User: I'm studying a three-helix minibinder against S-adenosylmethionine decarboxylase from Pseudomonadota, an enzyme of polyamine synthesis. Here are the two chains.
Target: MKNLAPEVFRQRLLIEGKYEIEVHVETVHQFFDALLSGLEANAAGDAIVNSSIGQGKPENQGIEAFIPLIESGVALYTWELSGFISLIIYTCKAFDENKALKIVEEFFQLSQMEFKSF
Starting binder: GEEVEFSPKAKRKMASLLEIASIMLEDGGLSLDQAKHFAAVMTEAVISDKKVAKAMKSILDKELEKIYKENQ

Predicted structure:
Amino acid sequence: MKNLAPEVFRQRLLIEGKYEIEVHVETVHQFFDALLSGLEANAAGDAIVNSSIGQGKPENQGIEAFIPLIESGVALYTWELSGFISLIIYTCKAFDENKALKIVEEFFQLSQMEFKSF
Amino acid sequence: GEEVEFSPKAKRKMASLLEIASIMLEDGGLSLDQAKHFAAVMTEAVISDKKVAKAMKSILDKELEKIYKENQ
């Protein structure tokens, strides 16, 4: 993939895990609030949080969500049947990755967690 | 069809959305159909001009298809 803006700082943290709580639309809105507060970040627009039928594939049913930040955002998907969550924190400002991991792990009560920094 | 010219700011937004969707496709567990749909959702969240949003969705769709095929 071409980097169309190589002069712009970007920090990208992909987090995945198995969650132990029930996750609904309101749960994800509350998560975005907790995450942005903890990272001292501000949304650049309203969050979009939807229940998804997985594009016709039941194994992919869950939540799809995005909250915009300035030229960036937090993207989040859940797979309801497997209790799997995957999200990327993509920012143009530095953030504390260990703090982000802790917020995500504690909020969703993850029994397993993996992450990848880009 | 009509050609849409993107401002520098719109190009930076498009690059970010493509990278988010690409990471979710390649590493984040999304299928190609999920990644394309999600790219469209994100575009609507950050682009208010309907003409620009439509053009951007079309480009992101094609780029995600290309990434998917290259990773087969």
Where does the binder sit, and how solid is this information?

Model: Every structure and every binding outcome we discuss is a computer prediction, not a laboratory measurement. In the model, binder helices 1 and 2 lie across a strand-rich face of the target. That face has a greasy centre, including the target's F66, Y77, I88 and Y90, with charged residues around it: R10, R12, E64, E71 and K116. Binder helix 3 makes none of the main contacts. All substitutions below are in the binder, and each design is compared with the incumbent, the best design so far.

User: The first design has four substitutions: R to Q at position 12, L to V at position 17, I to V at position 23 and V to I at position 46. What do they do to the binder's predicted affinity?

Model: In the incumbent, R12 forms a salt bridge with the target's E71, I23 sits against the target's L14, I88 and F118, V46 rests on the target's F66, and L17 only grazes F66. Together the substitutions are predicted to lower affinity sharply, so the incumbent stays. The model finds no reliable placement for this binder, so there are no new contacts to interpret. The four changes can't be separated, though losing R12's charge is one plausible contributor.

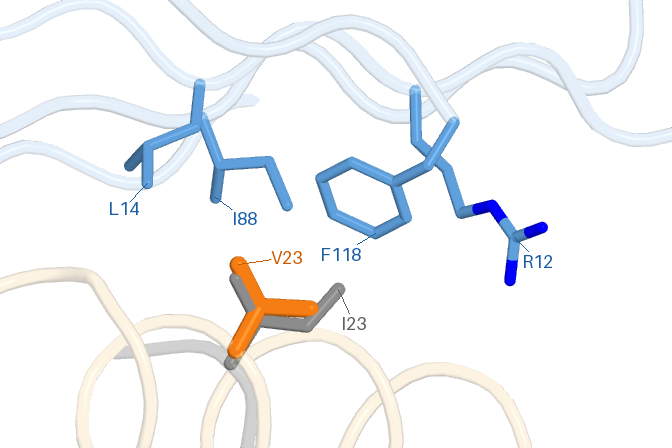
Close-up of I to V at position 23, with the old side chain gray, the new one orange, and the target's R12, L14, I88 and F118 blue. Throughout, dashed lines are the polar contacts of just the one model drawn; the text follows the consensus of the predictions, so the two can differ.

User: Next, I to T at position 20 alone. Explain whether this variant is expected to gain or lose affinity compared with the incumbent.

Model: I20 is on helix 1 and packs against the target's Y90. The variant is predicted to lose a great deal of affinity, and it is not carried forward. T20 leaves Y90 and touches the target's I88 and F118 instead, while the binder's A15 loses its contact with the target's L4. A likely reason is that threonine is smaller and more polar than isoleucine, which suits a greasy surface less well.

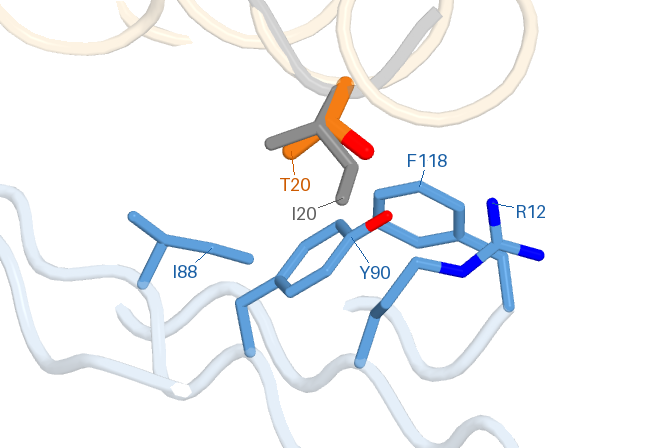
I to T at position 20, with the old binder laid onto the new pose and the target's R12, I88, Y90 and F118 shown.

User: Now S to M at position 16. Up, down, or flat: predicted binding after this substitution?

Model: S16 hydrogen-bonds to the backbone of the target's E71 and touches the target's Y90. Predicted binding goes up, and this design becomes the incumbent. M16 gives up the hydrogen bond but packs against the target's S72 and Y90. The gain probably comes from methionine's longer, greasier side chain, which covers more surface beside Y90 than serine can.

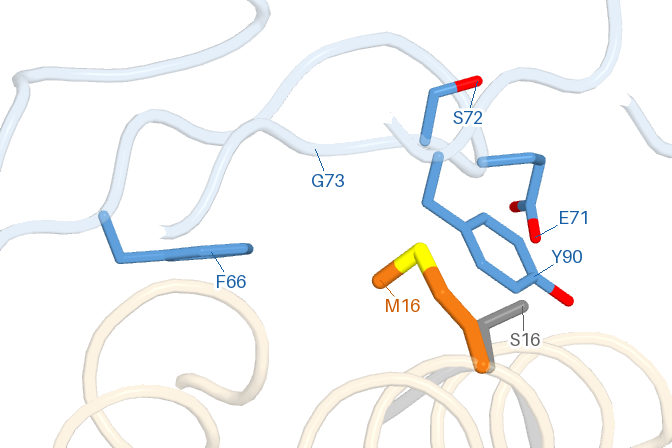
S to M at position 16, near the target's F66, E71, S72, G73 and Y90.

User: Would E to R at position 19 help or hurt the modelled interaction with the target?

Model: E19 has several roles: salt bridges with the target's R10 and R12, a hydrogen bond to the target's Y90, and packing against M1, R12 and Y90. The substitution is predicted to hurt, so the S16M design remains the incumbent. R19 still packs on Y90, but its positive charge now lies close to the target's R12. Repulsion in place of attraction is the likely cause.

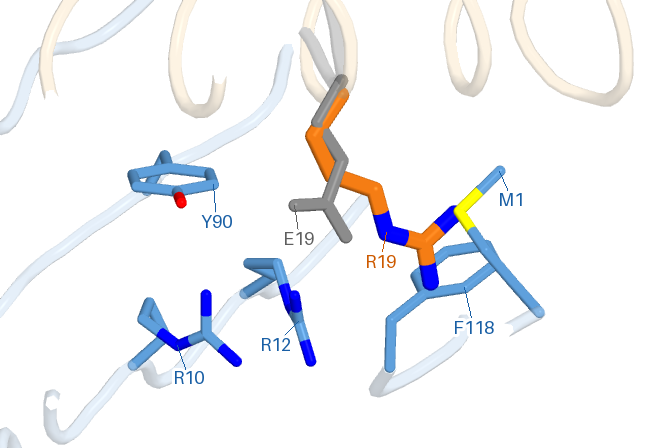
E to R at position 19, with the target's M1, R10, R12, Y90 and F118.

User: L to Y at position 17 next. What does it do to predicted affinity?

Model: L17 makes only slight contact with the target's F66. Even so, the substitution is predicted to lower affinity by a large margin, and the incumbent is unchanged. Y17 also just grazes F66. The differences lie elsewhere: G28 loses its backbone hydrogen bond to the target's S86, and A45 and V46 both come away from F66. Tyrosine's extra bulk may disturb how the helices sit, though the contacts don't prove it.

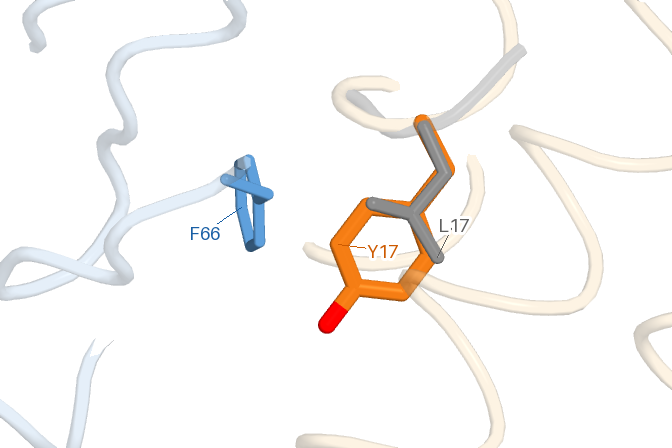
L to Y at position 17, beside the target's F66.

User: Explain whether D to N at position 27 is predicted to gain or lose affinity compared with the incumbent.

Model: D27, near the end of helix 1, forms a salt bridge with the target's K116. The variant is predicted to lose affinity, and it is set aside. N27 makes only faint contact with the target's L14, E16, K116 and F118. Asparagine is close to aspartate in size but has no charge, so it probably gives up the attraction to K116 without gaining any firm contact in return.

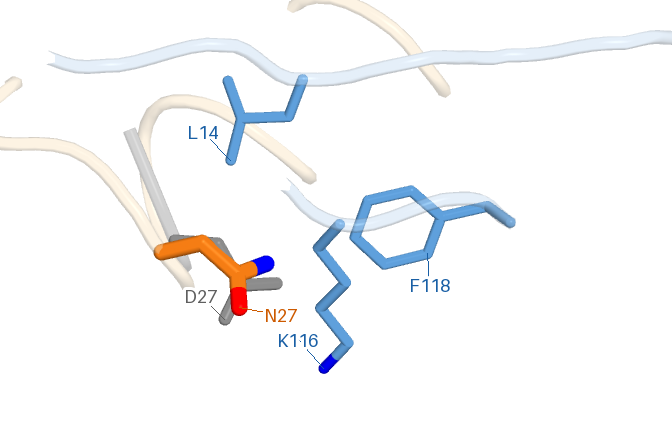
D to N at position 27, with the target's L14, K116 and F118.

User: Back to position 17, this time L to A. Up, down, or flat?

Model: The residue being replaced is the same leucine, lightly touching the target's F66. Predicted binding goes down, again by a large margin, and the incumbent holds. A17 has no lasting contact with the target; M16 picks up F66, while E19 stops packing on the target's R12. So little direct contact is lost that it can't explain the size of the drop. Perhaps leucine's size matters for packing inside the binder, which would fit the tyrosine result too.

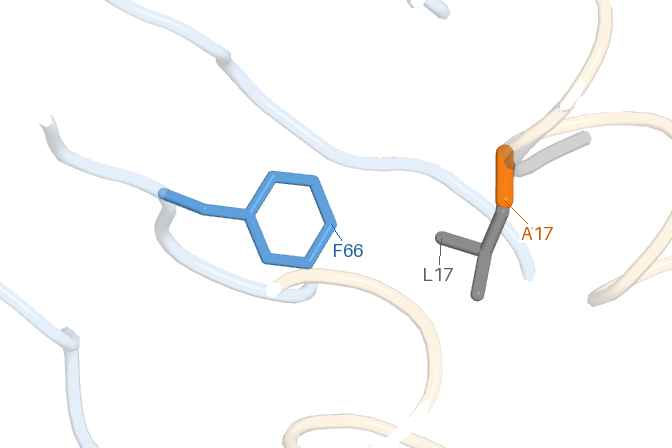
L to A at position 17, beside the target's F66.

User: Would M to S at position 24 help or hurt the predicted interaction?

Model: M24 packs against the target's Y77, S86 and I88. The substitution is predicted to hurt badly, so the incumbent stays. S24 keeps no steady contact with the target, and the backbone hydrogen bond from G28 to S86 disappears as well. Serine is probably too short and too polar to replace methionine against this greasy patch.

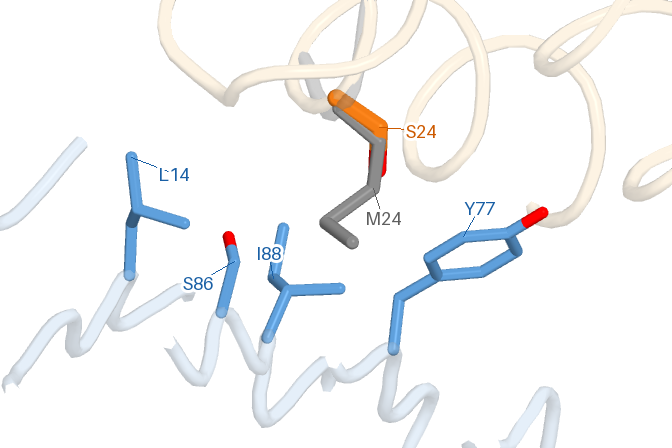
M to S at position 24, with the target's L14, Y77, S86 and I88.

User: The next design combines M to I at position 16, D to L at position 33, Q to E at position 34 and A to V at position 45. What does the set do to predicted affinity?

Model: M16 packs on the target's S72 and Y90, Q34 on N60, and A45 on I48 and F66, while D33 barely reaches the target's Q55. The set is predicted to lower affinity greatly, and none of it is kept. The model can't place this binder with confidence, so there are no contacts that would show which of the four is responsible.

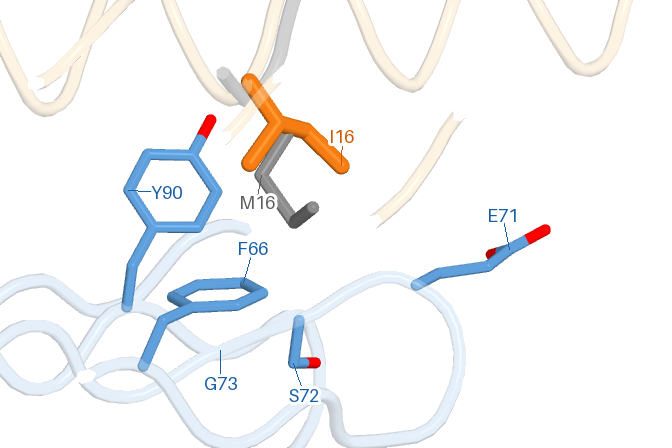
M to I at position 16, near the target's F66, E71, S72, G73 and Y90.

User: Explain whether I to F at position 23, alone, is predicted to gain or lose affinity compared with the incumbent.

Model: I23 packs against four target residues: M1, L14, I88 and F118. The variant is predicted to lose much of its affinity, and the incumbent stands. F23 keeps M1, I88 and F118 but drops L14. Phenylalanine is greasy too, so polarity isn't the issue; its larger ring may simply fit this spot poorly. One lost contact doesn't fully account for so large a fall.

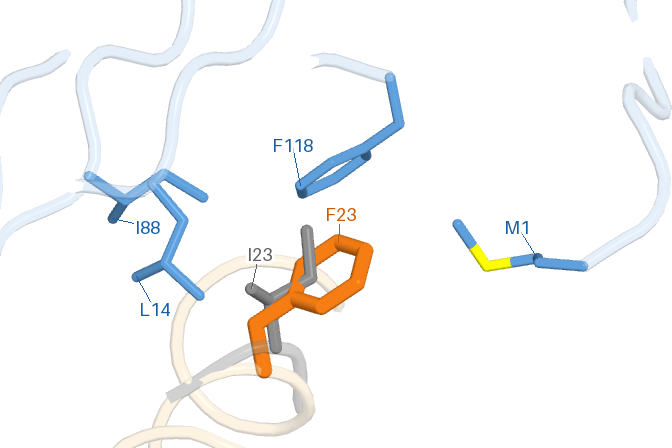
I to F at position 23, with the target's M1, L14, I88 and F118.

User: A to L at position 15. Up, down, or flat?

Model: In the incumbent, A15 has no steady contact with the target. Predicted binding goes up, and the design with both S16M and A15L is the new incumbent. L15 now packs on the target's L4. Nearby, R12 regains packing on the target's E71 and I23 touches the target's R12, though E19 no longer packs on that arginine. The likely benefit is a larger greasy side chain meeting a greasy residue.

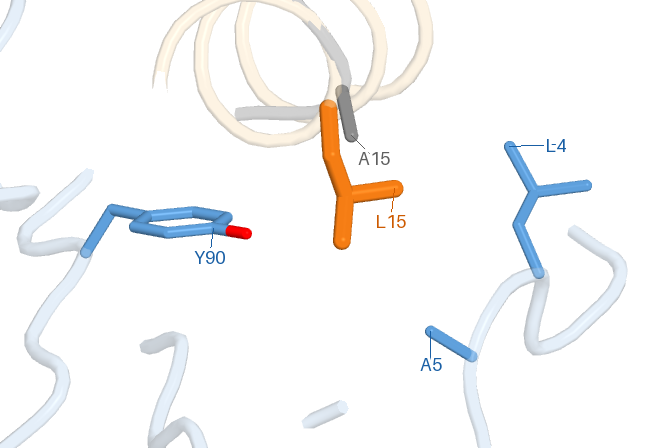
A to L at position 15, with the target's L4, A5 and Y90.

User: Another group: E to R at position 19, E to D at position 26, V to A at position 41 and M to A at position 42. Would it help or hurt, by the model?

Model: E19 pairs with the target's R10 and R12 and bonds to Y90, E26 grazes M1, V41 packs on I48, and M42 on F66. The group is predicted to hurt, so the incumbent is kept. R19 retains only Y90, D26 touches nothing steadily, A41 is reduced to faint contact with the target's I48 and E64, and A42 still reaches F66. The reversed charge at position 19 is a reasonable suspect, since it also did poorly alone, but the other three can't be judged separately.

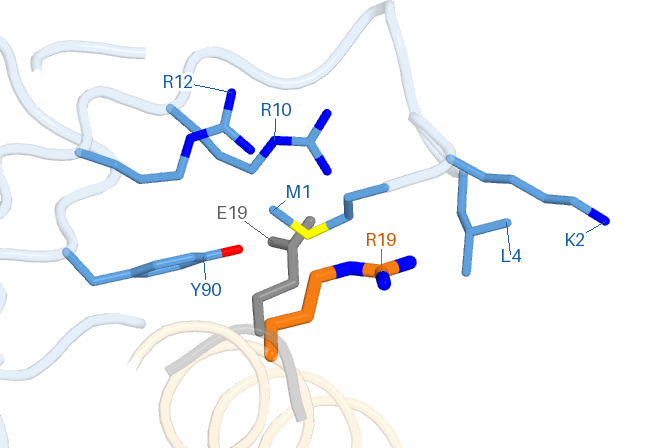
E to R at position 19, with the target's M1, K2, L4, R10, R12 and Y90.

User: Four more together: D to Y at position 27, F to M at position 38, V to L at position 41 and Y to W at position 68. What do they do to predicted affinity?

Model: D27 has its salt bridge with the target's K116 and packs on F118. F38 packs on the target's E64, A65, F66, A75 and Y77, V41 on I48, and Y68 touches nothing on the target. The set is predicted to raise affinity, and all four substitutions are carried forward. Y27 hydrogen-bonds to the backbone of the target's M1 and packs on M1, K116 and F118. L41 adds E64 to I48, M38 makes only light contact, and W68 still touches nothing. The broader contacts of Y27 and L41 may contribute, but no single change can take the credit.

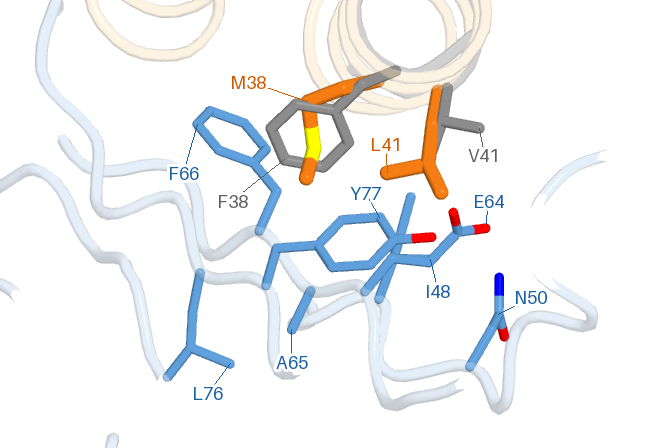
F to M at position 38 and V to L at position 41, with the target's I48, N50, E64, A65, F66, L76 and Y77.

User: Explain whether A to Q at position 10 is predicted to gain or lose affinity compared with this new incumbent.

Model: A10 has no steady contact with the target. The prediction is neither: affinity is about the same, and the incumbent stays. Q10 doesn't make steady contact either, which fits the lack of effect.

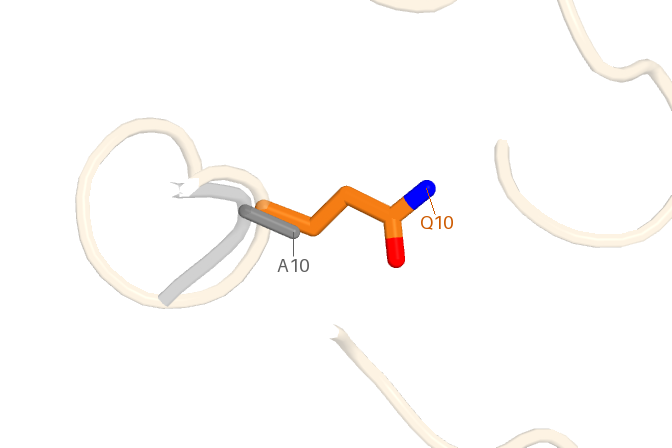
A to Q at position 10, where no target residue is close enough to be drawn.

User: H to R at position 37. Up, down, or flat?

Model: H37 packs on the target's Q55 and hydrogen-bonds to E64. Predicted binding is roughly flat, so the substitution isn't adopted. R37 keeps Q55 and forms a salt bridge with E64, but elsewhere R12 loses its salt bridge with the target's E71. Either side chain can evidently partner E64 in the model, and the gain and loss of charge pairs may offset each other.

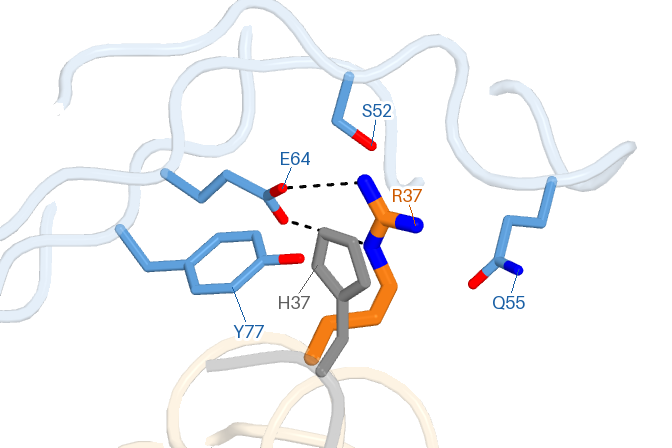
H to R at position 37, with the target's S52, Q55, E64 and Y77.

User: Would K to N at position 13 help or hurt the modelled interaction?

Model: K13 has no steady contact with the target. Neither, really: predicted affinity is about the same, and the incumbent remains. N13 just brushes the target's E71, probably too slight a contact to matter.

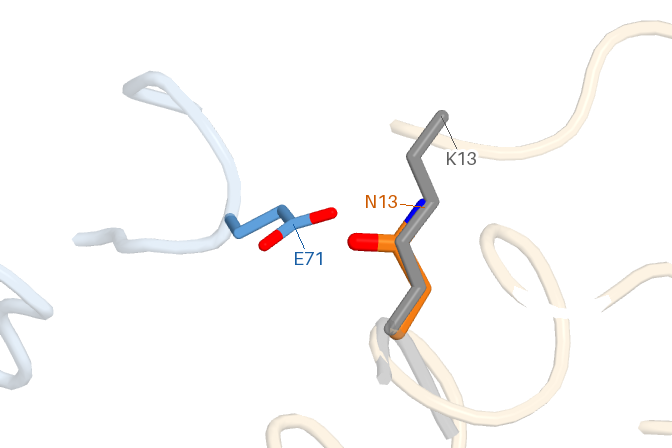
K to N at position 13, near the target's E71.

User: One more group: R to H at position 12, L to S at position 15, E to R at position 26 and V to A at position 46. What does it do to predicted affinity?

Model: R12 pairs with the target's E71, L15 packs on L4 and A5, E26 grazes M1, and V46 packs on F66. The group is predicted to lower affinity severely, and the incumbent survives. H12 barely touches E71, S15 swaps its greasy contacts for a hydrogen bond to the target's N3, and R26 and A46 have no steady contact. I23 also loses the target's M1, R12 and L14. Weaker charge pairing and less greasy packing would both fit, but their shares can't be divided.

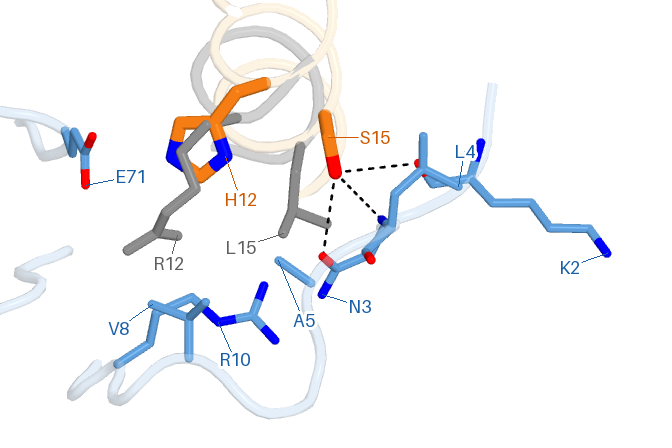
R to H at position 12 and L to S at position 15, with the target's K2, N3, L4, A5, V8, R10 and E71.

User: So which design finishes on top?

Model: The one carrying A15L, S16M, D27Y, F38M, V41L and Y68W. It is predicted to bind far better than the starting design, and its modelled interface is confident.
Final binder: GEEVEFSPKAKRKMLMLLEIASIMLEYGGLSLDQAKHMAALMTEAVISDKKVAKAMKSILDKELEKIWKENQ

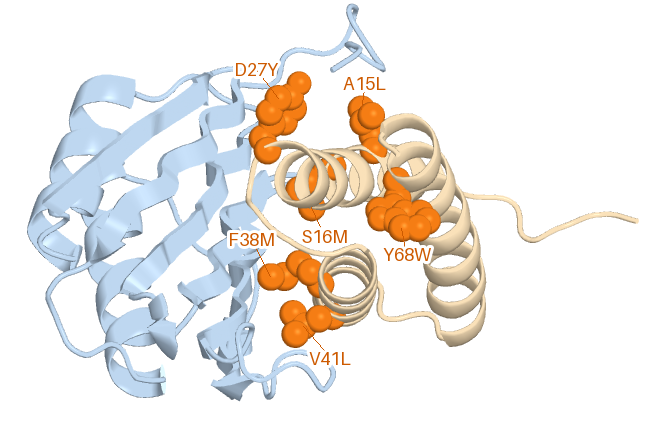
The whole final complex, with the target pale blue, the binder pale orange, and side chains that differ from the start as orange spheres.

User: What does this target want from a binder?

Model: The predictions favor a greasy helix 1 with well-placed charges. Position 20 suits isoleucine better than threonine, position 23 isoleucine better than phenylalanine, and position 24 methionine better than serine. Position 16 prefers methionine to serine, and position 15 leucine to alanine, beside the target's Y90 and L4 respectively. Keep leucine at position 17: alanine and tyrosine both do far worse there, for reasons the target contacts don't show.

For charge, keep a negative side chain at position 19, facing the target's R10 and R12; arginine does worse there both alone and in a group. R12 pairs with the target's E71, and both designs that replace it fail, though always alongside other changes. At position 27, aspartate beats asparagine, and tyrosine arrives with a winning group, so its own value is likely but unproven.

On helix 2, greasy residues at positions 41, 42, 45 and 46 cover the target's I48 and F66, but they are tested only in groups, so that advice is tentative. Position 37 accepts histidine or arginine opposite the target's E64. Positions 10 and 13 tolerate the changes tried and offer little to gain.

Above all, avoid positive charge near the target's R10 and R12, small polar side chains on the greasy patch, and the assumption that a residue with little target contact is free to change.